# Nanobody variants against a Streptomyces lectin domain

The target is a ricin-type beta-trefoil lectin domain protein from an unclassified Streptomyces.

Target sequence: MVNPGTGKCLSGSKASDGTPLILAACDGSANQKWDPSNGTVRTKGLCMDAAWGATAPGTVVQLANCSGNPAQRFSVRAGNSTVYSEQAKLCVGTVNGGTAIQLLPCGHNKAEAVFKRG

Starting nanobody (VHH), numbered sequentially: QVQLVESGGGLVQAGDSLRVSCAGSGFTSNVRYVGWFRQAPGKEREFVASIYSEDITVYADSVRGRFTISRDNAESMMYLQMNSLKPEDTAVYYCAANAQVRDSSGRLVRYNYWGQGTQVTVSS

Folding the sequences together gives this model.
Amino acid sequence: MVNPGTGKCLSGSKASDGTPLILAACDGSANQKWDPSNGTVRTKGLCMDAAWGATAPGTVVQLANCSGNPAQRFSVRAGNSTVYSEQAKLCVGTVNGGTAIQLLPCGHNKAEAVFKRG
Amino acid sequence: QVQLVESGGGLVQAGDSLRVSCAGSGFTSNVRYVGWFRQAPGKEREFVASIYSEDITVYADSVRGRFTISRDNAESMMYLQMNSLKPEDTAVYYCAANAQVRDSSGRLVRYNYWGQGTQVTVSS
């Protein structure tokens, strides 16, 4: 998934449980290939996860072992190219050019919240 | 087991600084993100700051530039330095962590831990 505003890709930083999602230079690695199925968004068999099970804006998004936890319920919304948290009703993105991926109001800082399939 | 205990809250005047601390027991290599949240009376709990590493920190817009989160893994401590405090910062401040545990099916999942909270009151 490529963020068109920055030219950077959504990345799982490392393929291990408890590691941050970041925007990183697109390198075609498996850490940048995402599978949006069954109400989850996965890379390398790990799930996108809202840290602490929190629902507040600013909550960081990480990779975690897939558990069925509501904090792992995400959908990719192709119509506006967003990744949406069903539990929090917030979108995945960054602020102020930062690399850390967090939950934000959908439409907030649009350049960092948009992801195209790569 | 991970336990989190906050301290350092109190009553201060607008413009003052205050440092709150979170002492953890049972922190392991599987405790990655640590964060601060706050809840004012009659409001929903809101995110304040989080830290994964010294290079990866996140702040709420309302505190950016005034608050600094840090951690000391050797001492199992997390800190929130709060400068230029405003009455709007009045809240119970909670620290939060997650750790891997095995569920009843034997799968590794992240379990969330929250402290009891420390009251910060900023008078005008």

All structures and binding effects here are computed rather than measured.

## 1. V34T

V34T is predicted to stabilize the complex greatly, and this variant becomes the parent sequence. Position 34 in CDR1 only grazes target W52, whether it holds valine or threonine. The new contact appears elsewhere, with binder framework residue W114 settling against target A54. Threonine keeps valine's branched shape but replaces a methyl with a hydroxyl, so it may act indirectly, by adjusting how the binder sits against this target loop.

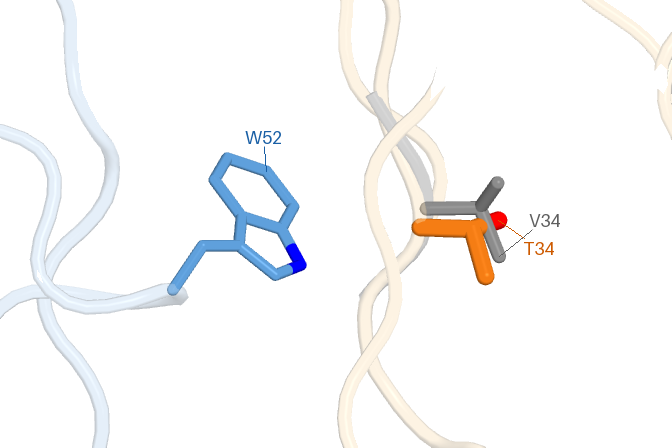
V34T beside target W52, with the old side chain in gray, the new one in orange and the target in blue. Each close-up shows one of several predicted models, with close polar atoms joined by dashes; the description keeps to bonds found in a majority of the models.

## 2. E54I

The E54I variant has far weaker predicted binding than the parent sequence. Binder E54 in CDR2 has no lasting contact with the target, yet with isoleucine there the binder cannot be placed reliably. The swap trades a charge for a hydrophobic group, but the contacts do not explain the loss.

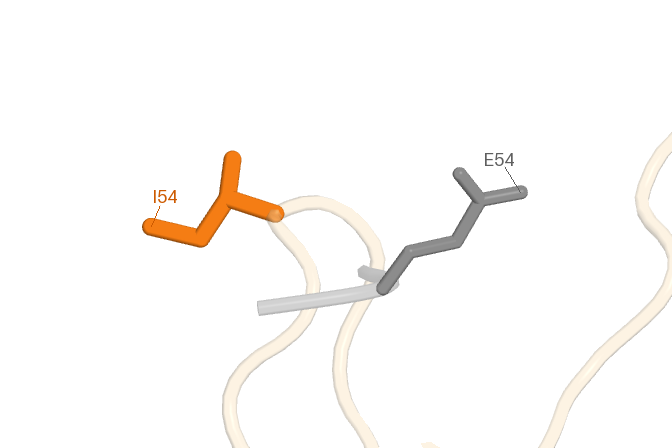
E54I laid onto the earlier design's pose, with no target residue close enough to be drawn.

## 3. N112M

N112M in the binder is expected to lower affinity sharply. N112 in CDR3 rests against target W52 and hydrogen-bonds to its backbone. Methionine is longer and has no amide to make that bond, which may be why no dependable complex emerges.

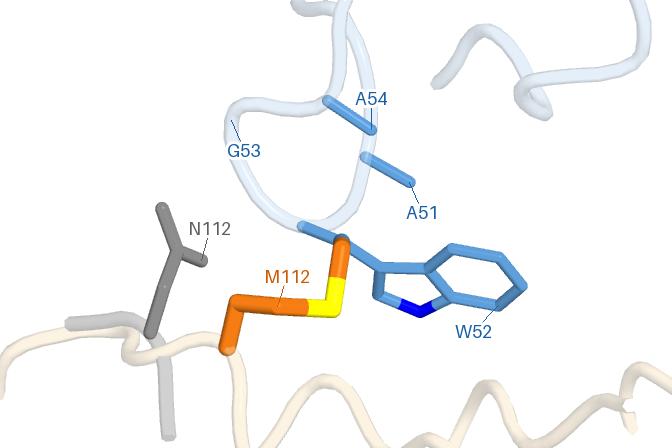
N112M with target A51, W52, G53 and A54.

## 4. R32I/N98V

R32I/N98V strongly destabilizes the modelled complex. In the parent sequence, R32 in CDR1 lies against target G18, while N98 in CDR3 brushes target W52 and Q62. Both swaps put branched hydrophobic side chains in place of polar ones, and the binding position becomes uncertain. This may be a poor match for the polar surroundings of target D17 and Q62, though the two effects cannot be separated.

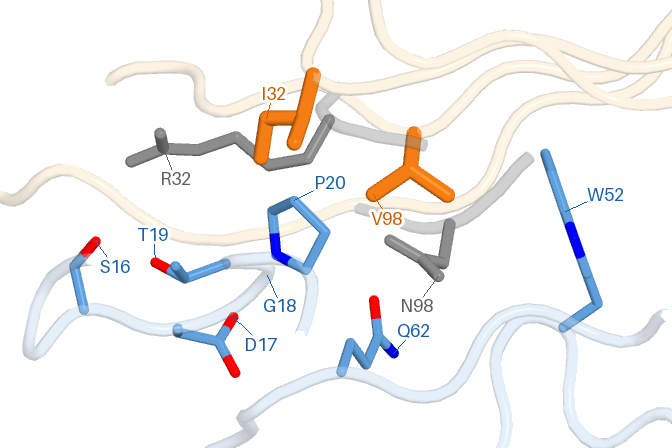
R32I/N98V with target residues including D17, G18, W52 and Q62.

## 5. V58I/Q100R

For V58I/Q100R, computed binding falls far below that of the parent sequence. Binder V58 in CDR2 meets target V60, and Q100 in CDR3 hydrogen-bonds to target D17. The variant has no well-defined pose. Arginine could in principle pair with the aspartate, but its length may spoil the geometry that glutamine provides. The extra carbon of I58 could also crowd target V60.

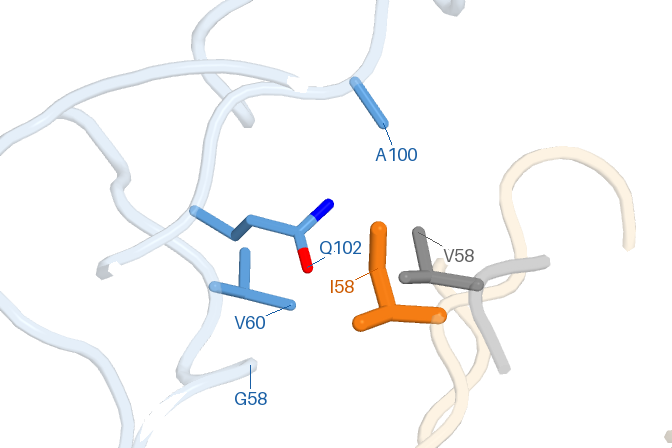
V58I with target G58, V60, A100 and Q102.

## 6. R32I/I56L

R32I/I56L is expected to reduce affinity greatly. The first swap removes the arginine lying on target G18, and the second reshapes a CDR2 side chain that has no persistent target contact. No reliable pose is found. R32I also appears in variant 4, which makes it a suspect, but it is accompanied by another swap both times.

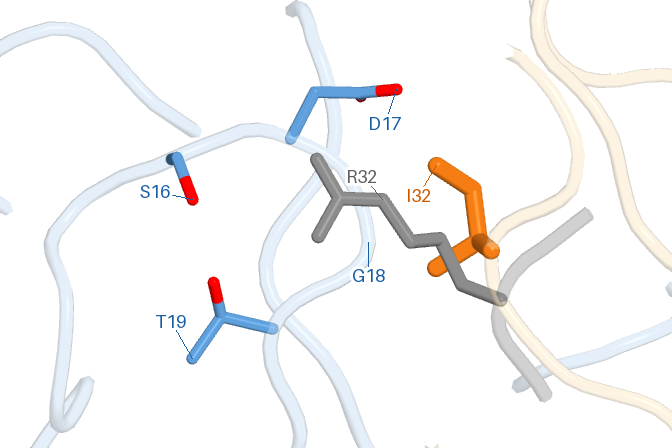
R32I with target S16, D17, G18 and T19.

## 7. T34I/G35Y

The predicted outcome of T34I/G35Y is a much less stable complex. Both CDR1 positions make only glancing contact with target W52 in the parent sequence, and the variant cannot be positioned with confidence. T34I gives up the hydroxyl gained in variant 1, while G35Y puts a large ring where there is no side chain. That ring may take up space the target tryptophan needs.

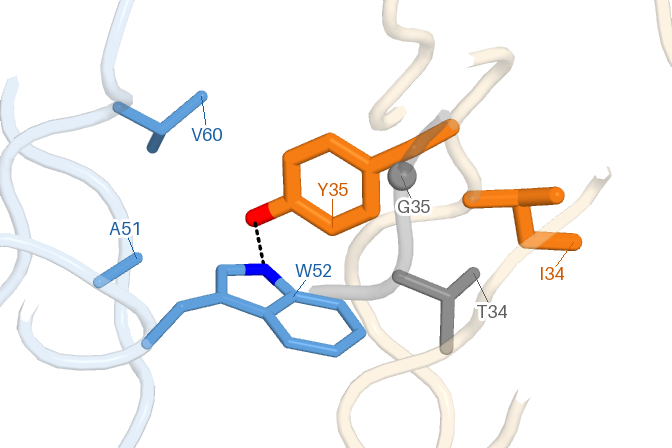
T34I/G35Y with target A51, W52 and V60.

## 8. N98Y

N98Y gives far weaker predicted binding than the parent sequence. Binder N98 sits at the edge of contact with target W52 and Q62, and tyrosine leaves the pose unresolved. The ring is probably too large for this part of CDR3, or disturbs the shape of the loop. A light contact does not necessarily mean there is room to fill.

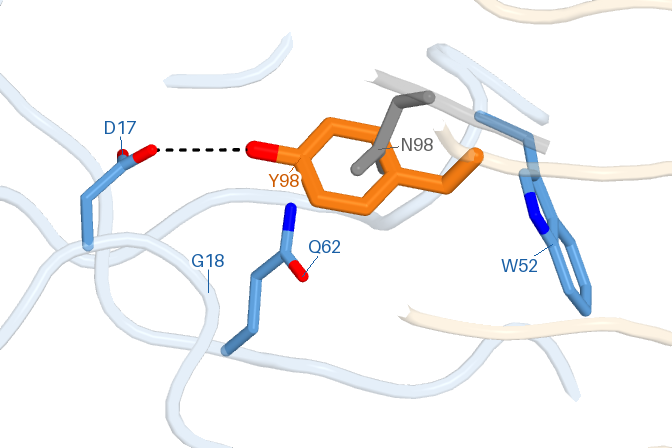
N98Y with target D17, G18, W52 and Q62.

## 9. S50V/A96P

S50V/A96P in the binder is expected to cost a great deal of affinity. S50 in CDR2 fits against target W52 and V60, and A96 at the base of CDR3 also meets that tryptophan. With both replaced, no convincing complex is modelled. Valine adds branching close to the backbone, while proline restricts the backbone and removes its NH. Either could distort the site that holds target W52.

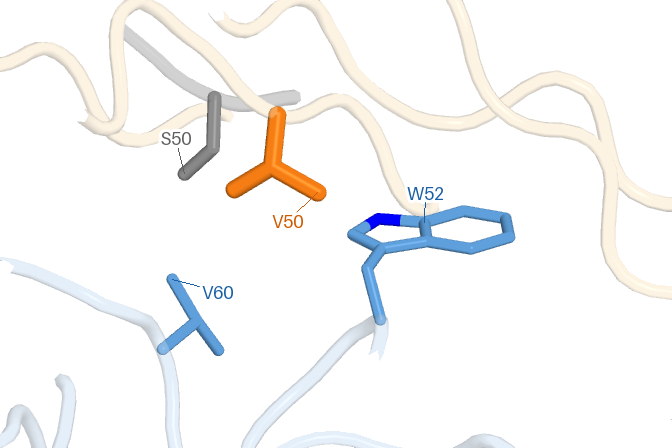
S50V with target W52 and V60.

## 10. S50M/E54I

S50M/E54I stabilizes the predicted complex, and this variant becomes the parent sequence. Binder M50 touches target W52 and V60, as serine does, and I54 now reaches target T19. The pose shifts: binder R32 leaves target G18 for a salt bridge with target D17, and binder Y33 moves off target P20. Y33 also exchanges the hydrogen bond from its own backbone to target W52 for side-chain bonds to the W52 backbone and target Q62.

This sequence differs from variant 2 only by S50M, so the effect of I54 depends on its context. Flexible, unbranched methionine may suit the hydrophobic surface of target W52 and V60 while tilting the binder enough to bring I54 into contact.

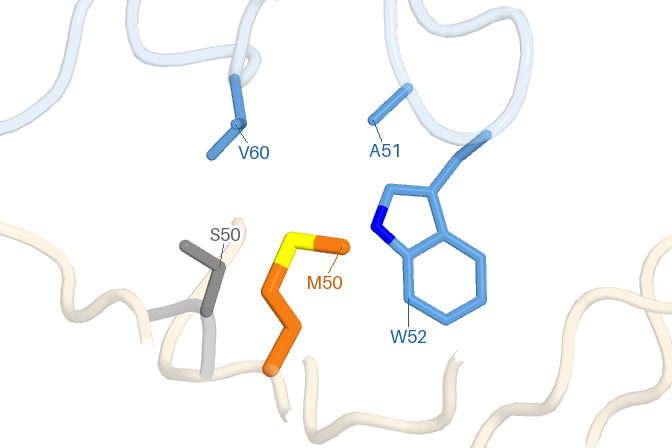
S50M with target A51, W52 and V60.

## 11. I56F/Y111E

With I56F/Y111E, modelled binding is far weaker than that of the parent sequence. Binder I56 rests on target P20, and phenylalanine keeps this contact while extending to target A100. Position 111 in CDR3 has no regular target contact before or after the swap.

Elsewhere, the salt bridge to target D17 passes from binder R32 to R110, and binder Y52 gains contact with target V60. Binder F47 loses target V60, and I54 loses target T19. The larger ring at 56 may unsettle the surrounding fit, although this pair does not show which swap is responsible.

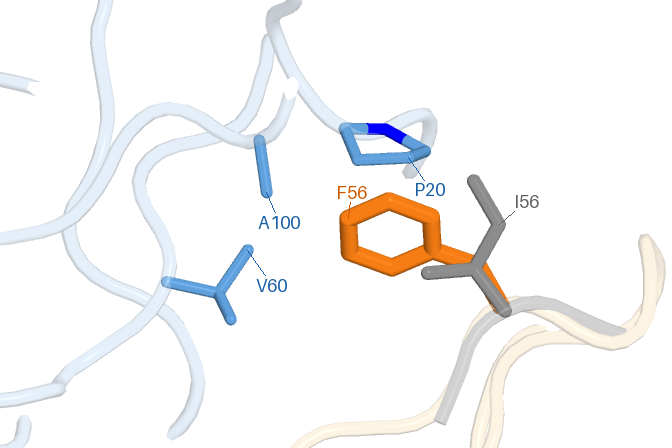
I56F with target P20, V60 and A100, the old binder laid onto the new pose.

## 12. G35S/Y52R

G35S/Y52R is expected to lower affinity steeply. Binder Y52 in CDR2 covers the target strand at G18, T19 and P20 and hydrogen-bonds to target Q62, while binder G35 just reaches target W52. The variant has no trustworthy pose. A flexible, charged arginine is probably a poor substitute for a flat ring on this strand, and even serine at 35 may crowd the tryptophan.

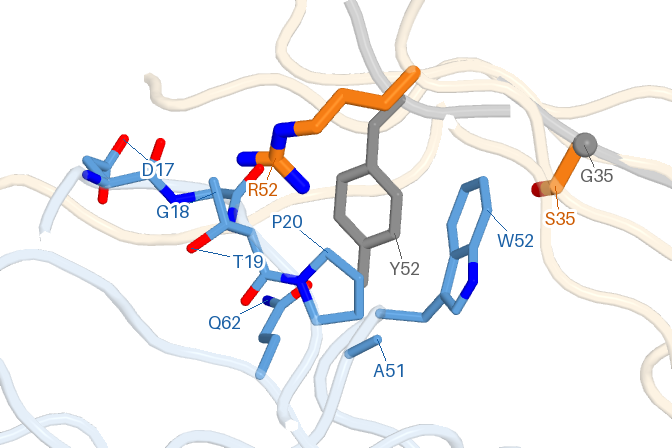
G35S/Y52R laid onto the earlier design's pose, with target residues including G18, T19, P20, W52 and Q62.

## 13. G35L/A96Y

G35L/A96Y greatly destabilizes the computed complex. Binder G35 skims target W52 and A96 sits against it. Enlarging both leaves the binder without a clear placement, plausibly because the new side chains fill the tryptophan's space. Every variant that changes either position fares much worse, although neither position is changed alone.

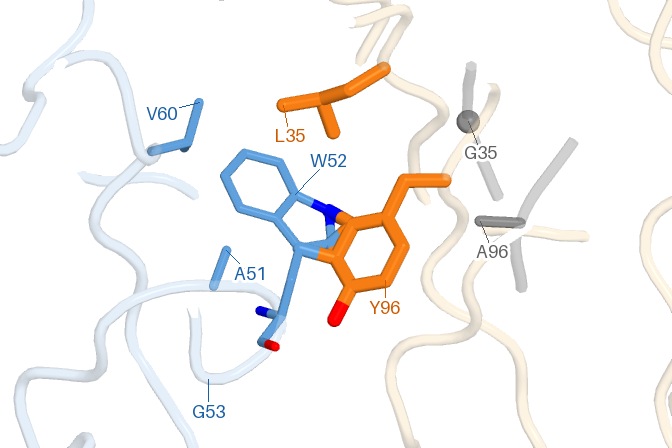
G35L/A96Y with target A51, W52, G53 and V60.

## 14. M50S/Y111E

The M50S/Y111E variant has stronger predicted binding than the parent sequence and replaces it. The restored S50 keeps the contacts with target W52 and V60, and E111, like the tyrosine, makes no steady contact. The pose shifts back toward the earlier arrangement. Binder R32 gives up its salt bridge with target D17 and returns to target G18. Binder Y33 regains target P20 and its backbone hydrogen bond to target W52, losing its side-chain bonds to the W52 backbone and target Q62.

This sequence differs from variant 2 only by Y111E, so glutamate helps when S50 and I54 are present. It may act on the shape or charge of CDR3, but the contacts give no explanation. Its presence here also casts more suspicion on I56F in variant 11, though that variant carries M50.

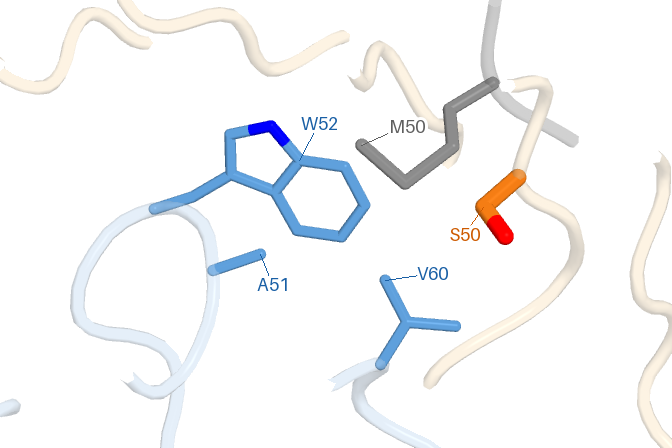
M50S with target A51, W52 and V60.

## 15. Y33E/V109I

Y33E/V109I in the binder is expected to weaken affinity severely. Y33 in CDR1 nestles among target P20, W52, V60 and Q62, with its backbone hydrogen-bonded to W52, while V109 in CDR3 leans on target S67. The variant yields no settled pose. Replacing a ring with a charge in a largely hydrophobic site is the likelier cause, though the milder V109I may contribute.

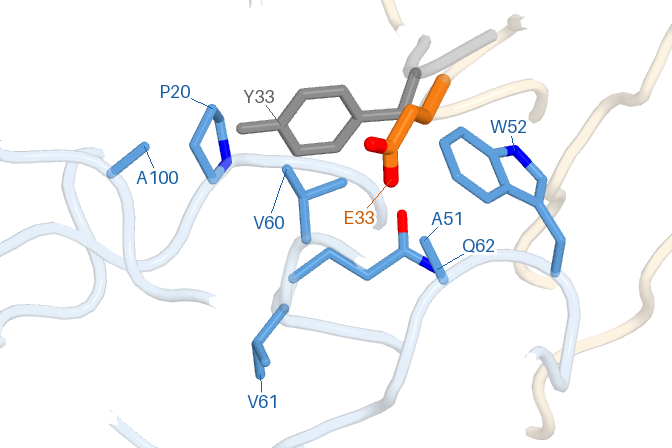
Y33E laid onto the earlier design's pose, with target residues including P20, W52, V60 and Q62.

## 16. Y33L/Y52L

The predicted outcome of Y33L/Y52L is a large loss of complex stability. Binder Y33 spans target P20, W52, V60 and Q62, and binder Y52 lies over target T19 and P20. With leucine at both, the binder's placement is uncertain. Hydrophobicity alone appears insufficient, and at least one of these sites probably needs the flat face, reach or hydroxyl of tyrosine.

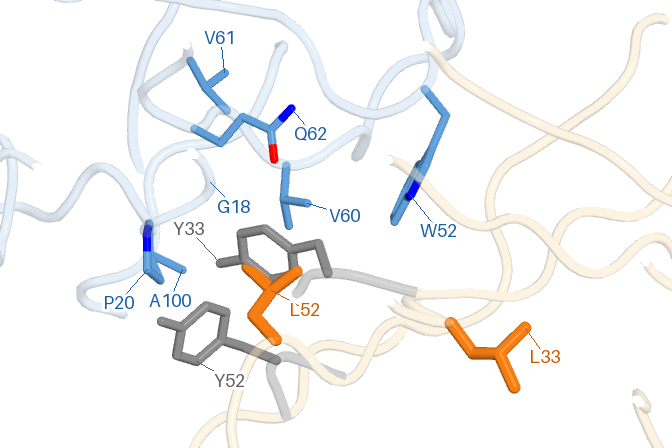
Y33L/Y52L laid onto the earlier design's pose, with target residues including G18, P20, W52, V60 and Q62.

## What the predictions favor

The best design is variant 14, which carries V34T/E54I/Y111E relative to the start. It has a confidently modelled interface and far stronger predicted binding than the starting nanobody.

Final sequence: QVQLVESGGGLVQAGDSLRVSCAGSGFTSNVRYTGWFRQAPGKEREFVASIYSIDITVYADSVRGRFTISRDNAESMMYLQMNSLKPEDTAVYYCAANAQVRDSSGRLVRENYWGQGTQVTVSS

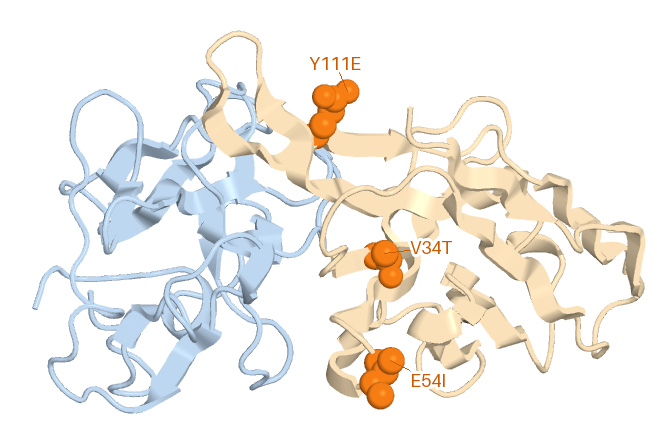
The whole final complex, with the target in pale blue, the binder in pale orange and the side chains that differ from the start as orange spheres.

The modelled interface centers on target W52, which is surrounded by binder Y33, F37, S50, A96, N112 and W114. The predictions favor keeping these aromatic walls, along with small residues at binder 35 and 96 and asparagine at 98 and 112. Serine and methionine both fit at 50, depending on the rest of the sequence.

On the neighboring target strand around T19 and P20, they favor tyrosines at binder 33 and 52, with R32 against target G18. Target D17 takes polar partners: a hydrogen bond from binder Q100 and a salt bridge from R110. Around the edge, binder F47 meets target G58, V58 meets target V60 and Q102, and V109 meets target S67. Hydrogen bonds join binder D61 to target N96 and the backbone of binder L108 to target N65.

The retained swaps appear to work largely indirectly. Threonine is favored at binder 34, while I54 is favored only alongside M50 or E111. The predictions argue against adding bulk at binder 35, 96 or 98, replacing the interface tyrosines, or making R32, N98 or N112 hydrophobic, though much of this evidence comes from paired swaps.